User: Which surface does this nanobody cover on its target, a DUF2188 domain-containing protein from Bradyrhizobium sediminis?

Target sequence: MSIRRDTWYVAFRHPNGLPEAYARASRTFATELEAKQFAAERLVDGCDDVTAGTLNPHQPKRIIGSSQLPRWLGIDK

Starting nanobody: QVQLQESGGGLVQAGGSLRLSCAASGSIEWVSIWTWYRQAPGKQREWVATMRNTGPPSYASSVEGRFTLSRDNAKNTVYLQMNSLKPEDTAVYYCNLRQVSGDYWGQGTQVTVSS

Folding the sequences together gives this model.
Amino acid sequence: MSIRRDTWYVAFRHPNGLPEAYARASRTFATELEAKQFAAERLVDGCDDVTAGTLNPHQPKRIIGSSQLPRWLGIDK
Amino acid sequence: QVQLQESGGGLVQAGGSLRLSCAASGSIEWVSIWTWYRQAPGKQREWVATMRNTGPPSYASSVEGRFTLSRDNAKNTVYLQMNSLKPEDTAVYYCNLRQVSGDYWGQGTQVTVSS
Repeated sequence: MSIRRDTWYVAFRHPNGLPEAYARASRTFATELEAKQFAAERLVDGCDDVTAGTLNPHQPKRIIGSSQLPRWLGIDK
Repeated sequence: QVQLQESGGGLVQAGGSLRLSCAASGSIEWVSIWTWYRQAPGKQREWVATMRNTGPPSYASSVEGRFTLSRDNAKNTVYLQMNSLKPEDTAVYYCNLRQVSGDYWGQGTQVTVSS
């Protein structure tokens, strides 16, 4: 049995304080590139508290906090 | 900085077609969101279509099926193909580019659809 596995996540908060059902959201991705693209679009949309990282069984383990996101995306000053 | 230049507007009879272009110059980021808006005299600005880096373009219900948004990354240009034009489509069409660095607008291009 072949199973495609998402090994990256991006978590974020919608910018306009949407109803509590949408206060914190996340999506998962199979590749770092897909995660980067999604995270960057969240920043462009004005989302808050955007973070990313890896999921098992991805190695090495990575956690990218909000303050580290610009460097991870290659868009820091 | 980024500068946007719209082109392709003009006068066309109902049922006709136009292709609008929006060309960007300057510091273009690898992630960007392109949006077309339009504004008719005396009306509020209306969203028309958006293209993101991922997923298909999205369209306002009033233009879906008639307008097609596409992009040429080599030229940093997006196109709005407008088919089956109606008098109601008459407006100034504005291109918007959103990047992490900022929110940029073109000067607009006039589209006039005569009956």

Expert: The modelled site is mainly a helix running through target Q37 to D45, along with P70 and the loop residue I75, although the starting nanobody has no reliable placement. All structures and binding changes here are computed, not measured. Numbering runs sequentially along each chain, without an antibody scheme. Each round mutates the nanobody and is compared with the baseline, the best design so far.

User: The first round is R52→K in CDR2, with no known contacts to go on. How does it change binding?

Expert: It erodes predicted binding. Neither version docks reliably, so contacts can't explain why.

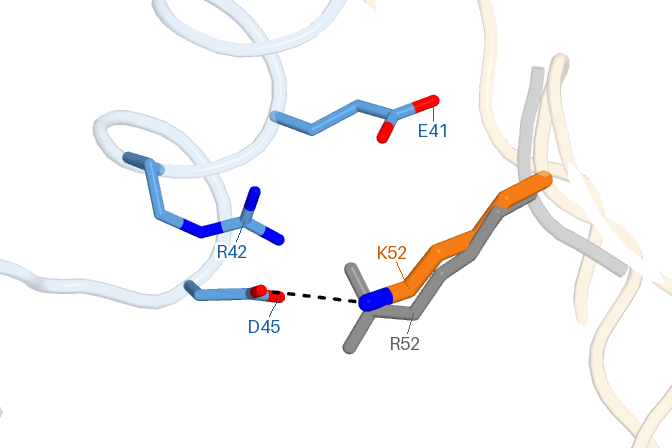
R52→K near target E41, R42 and D45, with the old side chain gray, the new one orange and target residues blue. In every panel, a dashed line is a polar contact in that particular model; the text goes by what most predictions agree on, which may be fewer bonds.

User: Is E29→M, in CDR1 of the still unplaced nanobody, worse than the baseline?

Expert: No, it's predicted to be better, and becomes the baseline. The nanobody now takes a defined position, though M29 makes no lasting contact. Shedding a negative charge may help it approach target E41 and D45.

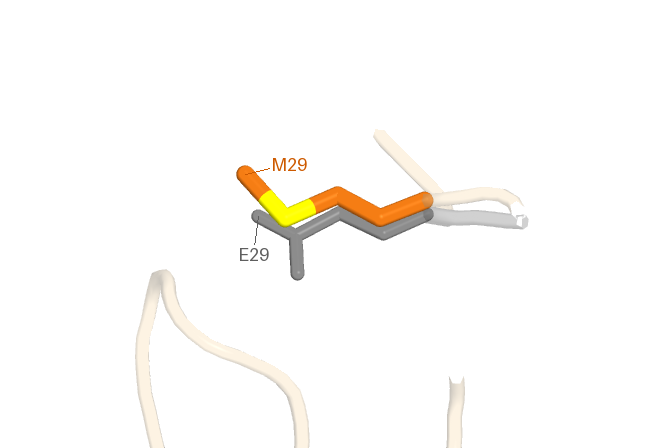
E29→M, with no target residue near enough to draw.

User: In CDR2, N53 has a backbone hydrogen bond with target E41. Does N53→V enhance binding?

Expert: No, predicted binding is about the same, so N53 stays. Valine keeps that bond and rests against target Q37 and E41, but nanobody V100 loses touch with target I75. The gain and loss may cancel.

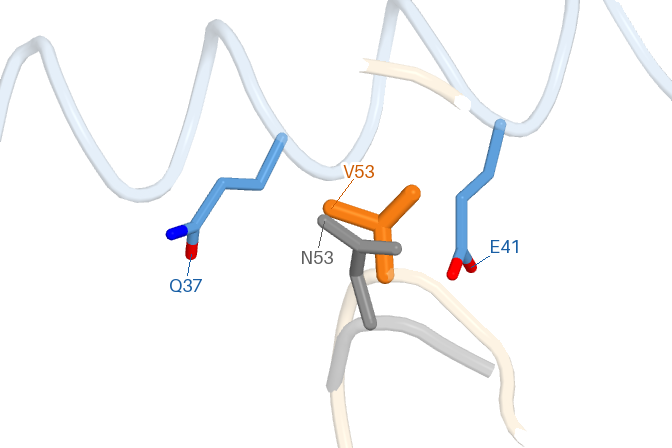
N53→V with target Q37 and E41.

User: V31 in CDR1 nestles against target A40, E41 and V44. What does V31→L do?

Expert: It sharply erodes predicted binding, and the placement becomes uncertain. Leucine is also hydrophobic but reaches farther, which suggests little spare room against the helix.

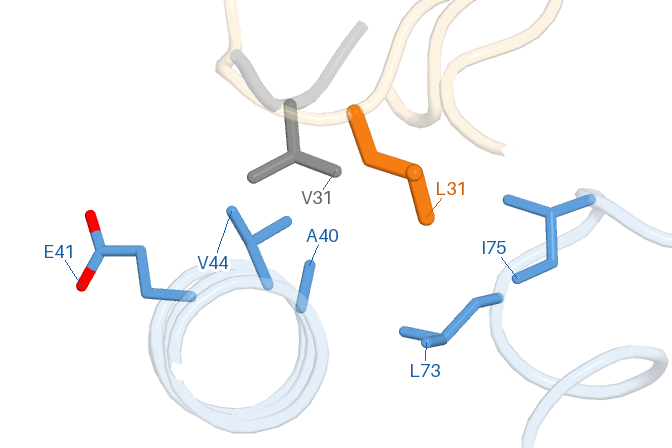
V31→L with target A40, E41, V44, L73 and I75.

User: Nanobody R52 forms salt bridges with target E41 and D45, T54 meets Q37 and hydrogen-bonds to E41, and R98 in CDR3 grazes V44. Is R52→F + T54→I + R98→N worse than the baseline?

Expert: Yes, far worse in the prediction, with no dependable docking. Phenylalanine cannot form salt bridges, a plausible cost, but the mutations' effects can't be separated.

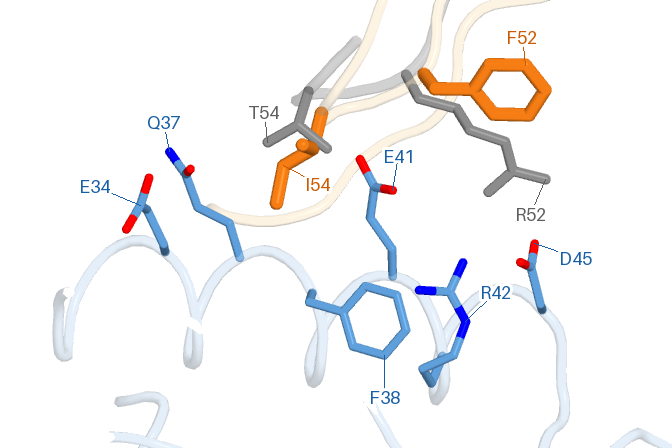
R52→F and T54→I laid onto the earlier pose, with target Q37, F38, E41, R42 and D45.

User: In CDR1, W30 lies against target K36, Q37, A40 and L73 and hydrogen-bonds to L73's backbone, while I33 touches V44. R98 just brushes V44. Does W30→Y + I33→L + R98→P enhance binding?

Expert: No, it greatly reduces predicted binding and leaves the pose unresolved. A smaller ring, different branching or proline's constraint on the backbone could each contribute.

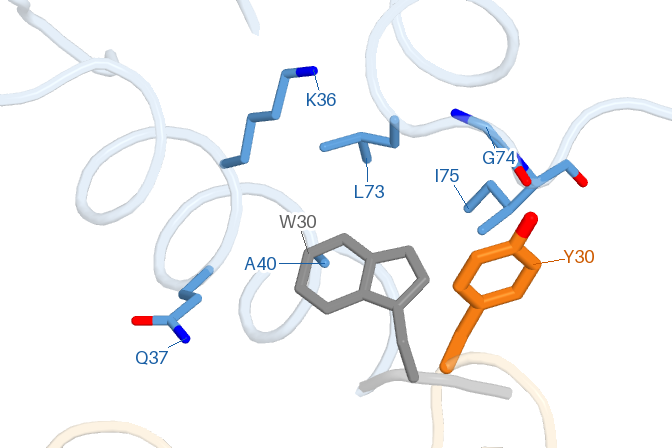
W30→Y laid onto the earlier pose, with target K36, Q37, A40, L73 and I75.

User: On this baseline, R52 pairs with target E41 and D45, close to the positive R42. How does R52→K change binding here?

Expert: It erodes predicted binding, and no clear pose remains. Lysine keeps the charge, so arginine's reach and broad, hydrogen-bonding guanidinium group probably matter for spanning the acidic residues.

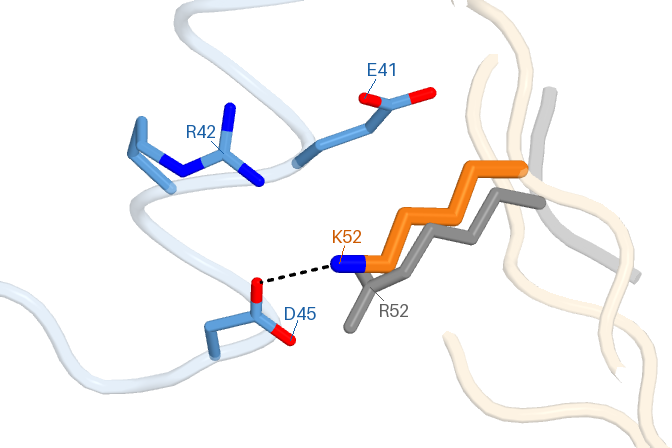
R52→K with target E41, R42 and D45.

User: Is R52→L, at those same salt bridges, worse than the baseline?

Expert: Yes, it's predicted to be worse, with no settled placement. Leucine avoids any repulsion from target R42, but that apparently doesn't repay losing the charge pairing.

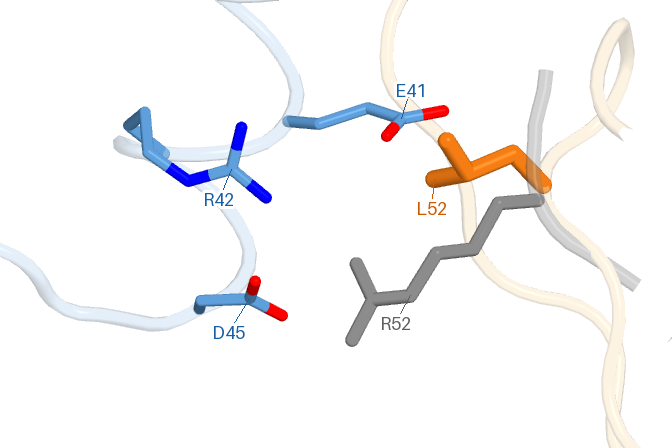
R52→L laid onto the earlier pose, with target E41, R42 and D45.

User: Nanobody I33 and, faintly, R98 touch target V44, while R52 holds E41 and D45. Does I33→L + R52→T + R98→K enhance binding?

Expert: No, predicted binding falls steeply and the docking is unreliable. Threonine is short and neutral, so lost salt bridges are a likely factor, though the other mutations may share the blame.

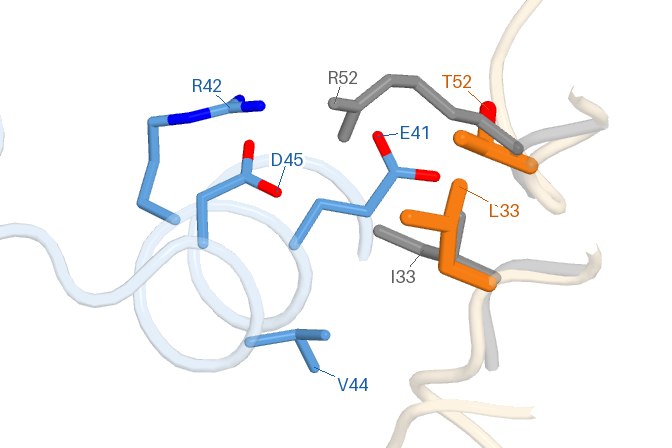
R52→T and I33→L laid onto the earlier pose, with target E41, R42, V44 and D45.

User: What does W30→S do, given the tryptophan's contacts with target K36, Q37, A40 and L73?

Expert: It weakens predicted binding and unsettles the pose. Serine is too small to cover that patch, and on this baseline nothing seems to compensate.

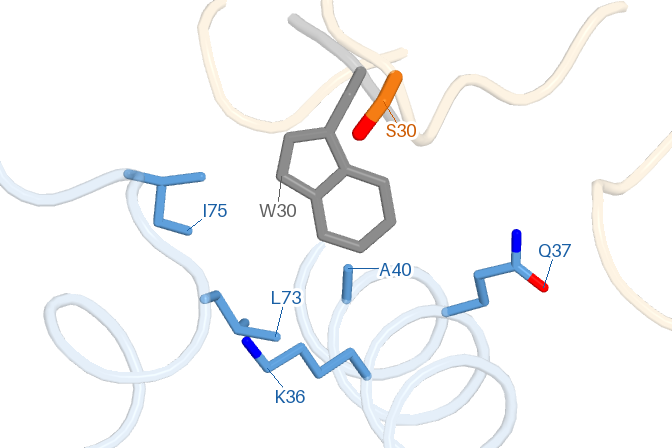
W30→S with target K36, Q37, A40, L73 and I75.

User: R98 only skims target V44. Is R98→L worse than the baseline?

Expert: Yes, the prediction is far worse, without a trustworthy pose. So light a contact doesn't explain that. Arginine may support the shape of CDR3 or supply useful charge near target D45.

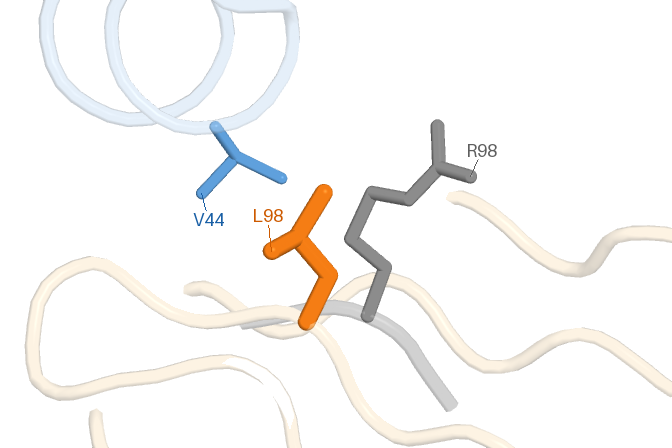
R98→L with target V44.

User: Nanobody V31 sits on target A40, E41 and V44, T54 on Q37 and E41, and R98 at the edge of V44. Does V31→W + T54→Y + R98→M enhance binding?

Expert: No, it strongly reduces predicted binding, and the nanobody has no clear position. Crowding by tryptophan would fit the V31→L result, but tyrosine's bulk and the loss of R98 are also candidates.

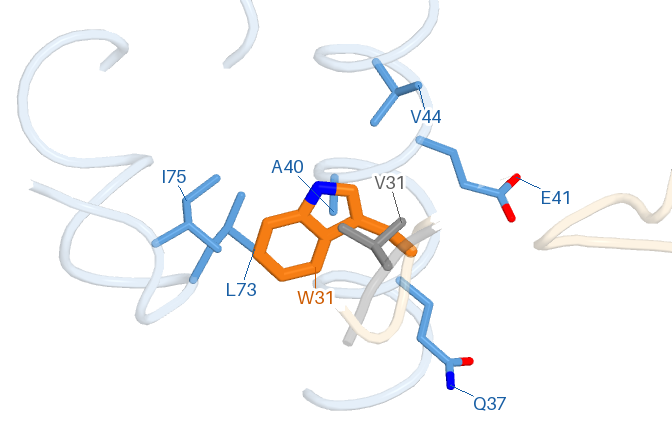
V31→W laid onto the earlier pose, with target Q37, A40, E41, V44, L73 and I75.

User: How does N53→D, at the backbone hydrogen bond to target E41, change binding?

Expert: It erodes predicted binding and leaves the placement in doubt. Aspartate resembles asparagine in size, and neutral valine is tolerated, so repulsion from target E41 is the likely cause.

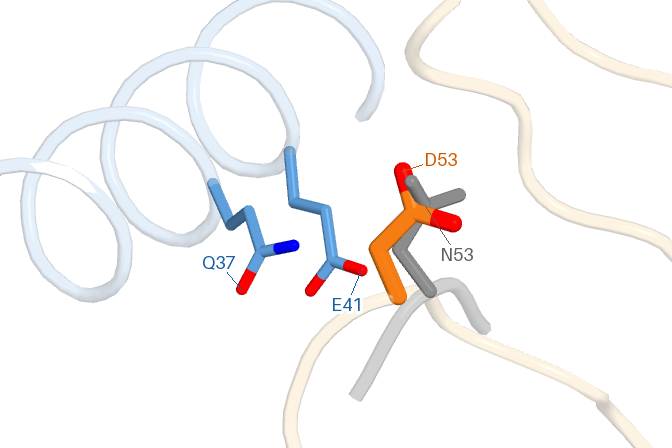
N53→D with target Q37 and E41.

User: Nanobody W30 covers target K36, Q37, A40 and L73, N53 bonds to E41, and V100 in CDR3 touches I75. Is W30→S + N53→V + V100→Y worse than the baseline?

Expert: No, it's predicted to be far better, and all three mutations carry forward. S30 has no persistent contact, V53 keeps the backbone bond and meets target Q37, and Y100 spans target L43 and I75. Nanobody M29 also gains target I75, V31 gains Q37, and I33 gains E41.

Alone, W30→S is predicted to hurt and N53→V to change little. Perhaps tyrosine's larger surface anchors CDR3 while serine lets CDR1 settle closer, but V100→Y isn't tested alone, so the credit belongs to the combination.

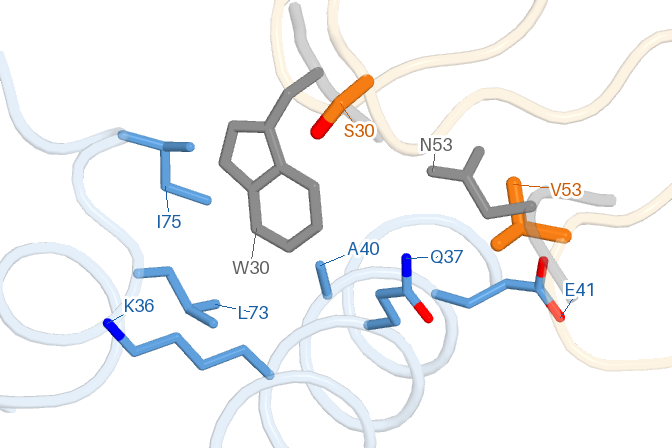
W30→S and N53→V with target K36, Q37, A40, E41, L73 and I75.

User: I33 now rests on target E41 and V44. Does I33→A enhance binding?

Expert: No, it reduces predicted binding greatly, and the pose is no longer dependable. Alanine probably leaves a gap where isoleucine fills the space against the helix.

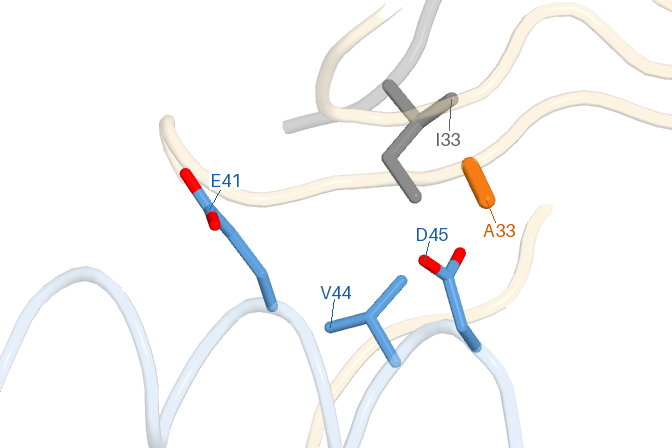
I33→A with target E41, V44 and D45.

User: G55 in CDR2 has no regular contact with the target. What does G55→A do?

Expert: It boosts predicted binding and joins the baseline. A55 makes no regular contact either, so the effect may be indirect: alanine is less flexible than glycine and could steady the loop carrying residues 52 to 54.

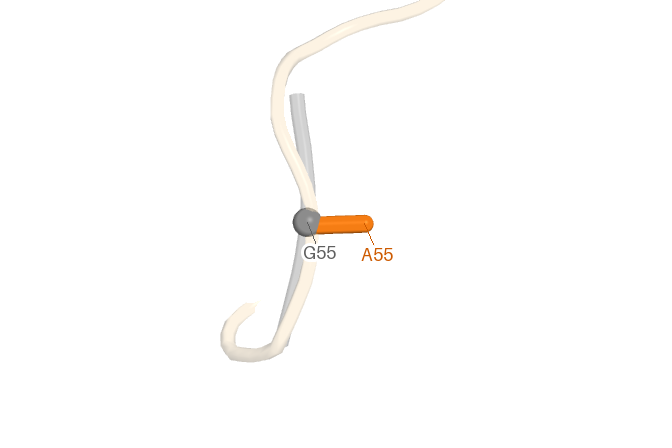
G55→A, with no target residue close enough to show.

User: Is R52→N, at the salt bridges to target E41 and D45, worse than this baseline?

Expert: Yes, far worse by prediction, with no firm placement. Asparagine can hydrogen-bond, but lacks the length and charge that this acidic patch seems to need.

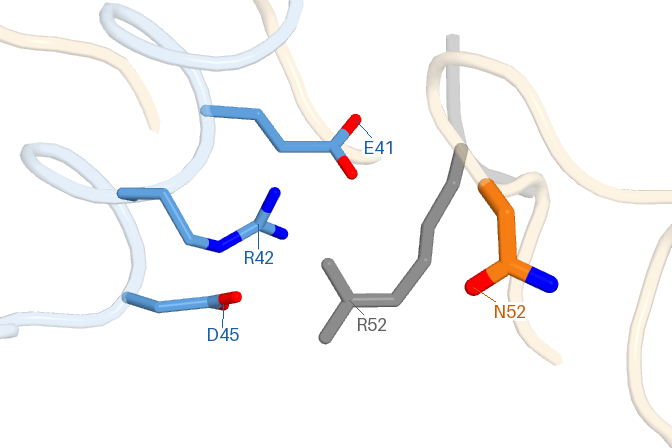
R52→N laid onto the earlier pose, with target E41, R42 and D45.

User: S101 in CDR3 makes no sustained contact. Does S101→R enhance binding?

Expert: No, predicted binding is essentially unaltered, so S101 stays. Arginine finds no steady partner either, suggesting that added positive charge does little at this position.

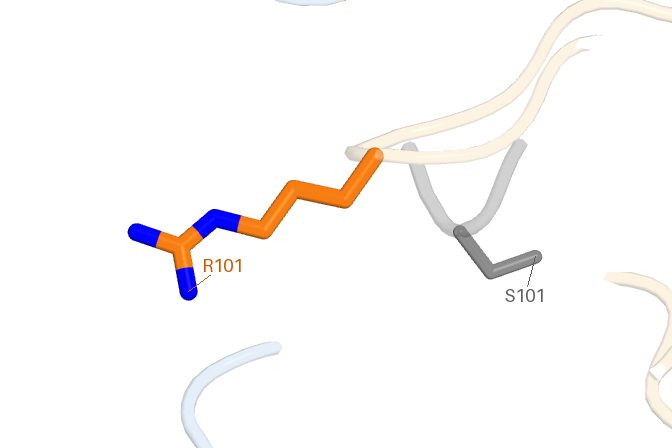
S101→R, with no target residue within drawing range.

User: Nanobody M29 touches target I75. T54 now contacts Q37, F38 and E41, with hydrogen bonds to E41, and R98 leans on V44 and bonds to its backbone. How does M29→N + T54→E + R98→Y change binding?

Expert: It severely erodes predicted binding, and no convincing pose remains. The variant gives up a hydrophobic side chain, puts an acid beside target E41 and removes arginine's hydrogen bond. Any of these could be responsible.

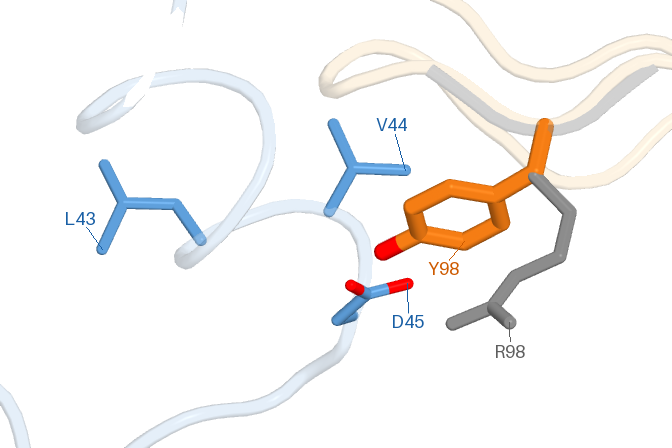
R98→Y laid onto the earlier pose, with target L43, V44 and D45.

User: Which design is best overall?

Expert: The one carrying E29→M + W30→S + N53→V + G55→A + V100→Y. It is predicted to bind far better than the start, with moderate confidence in its interface.

Final sequence: QVQLQESGGGLVQAGGSLRLSCAASGSIMSVSIWTWYRQAPGKQREWVATMRVTAPPSYASSVEGRFTLSRDNAKNTVYLQMNSLKPEDTAVYYCNLRQYSGDYWGQGTQVTVSS

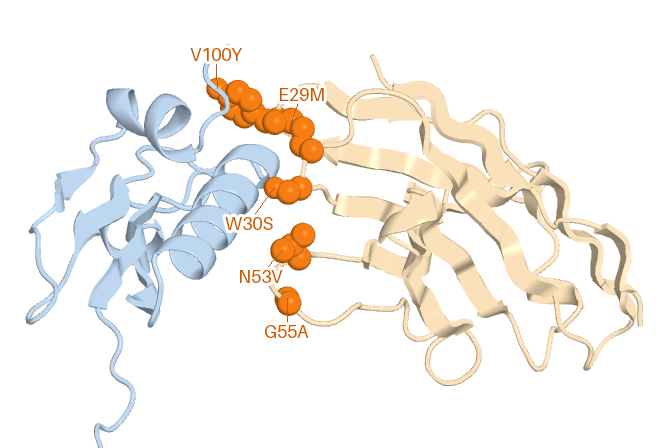
The whole final complex, with the target pale blue, the nanobody pale orange and side chains that differ from the start as orange spheres.

User: What does this target want from a binder?

Expert: The predictions favor arginine at nanobody position 52, pairing with target E41 and D45; even lysine falls short. Beside it, they favor a neutral residue at 53 and retain T54, both hydrogen-bonding to target E41, though T54 is never changed alone. Alanine is preferred to glycine at 55.

Around these, the predictions favor closely fitted hydrophobic side chains: compact V31 over target A40, I33 against V44, and M29 and Y100 toward I75, with Y100 also reaching L43. R98, at target V44, is worth keeping, since every variant replacing it fares far worse in the models.

They argue against replacing either arginine, placing an acid beside target E41, enlarging V31 or trimming I33. Serine at 30 is favored only in the company of V53 and Y100.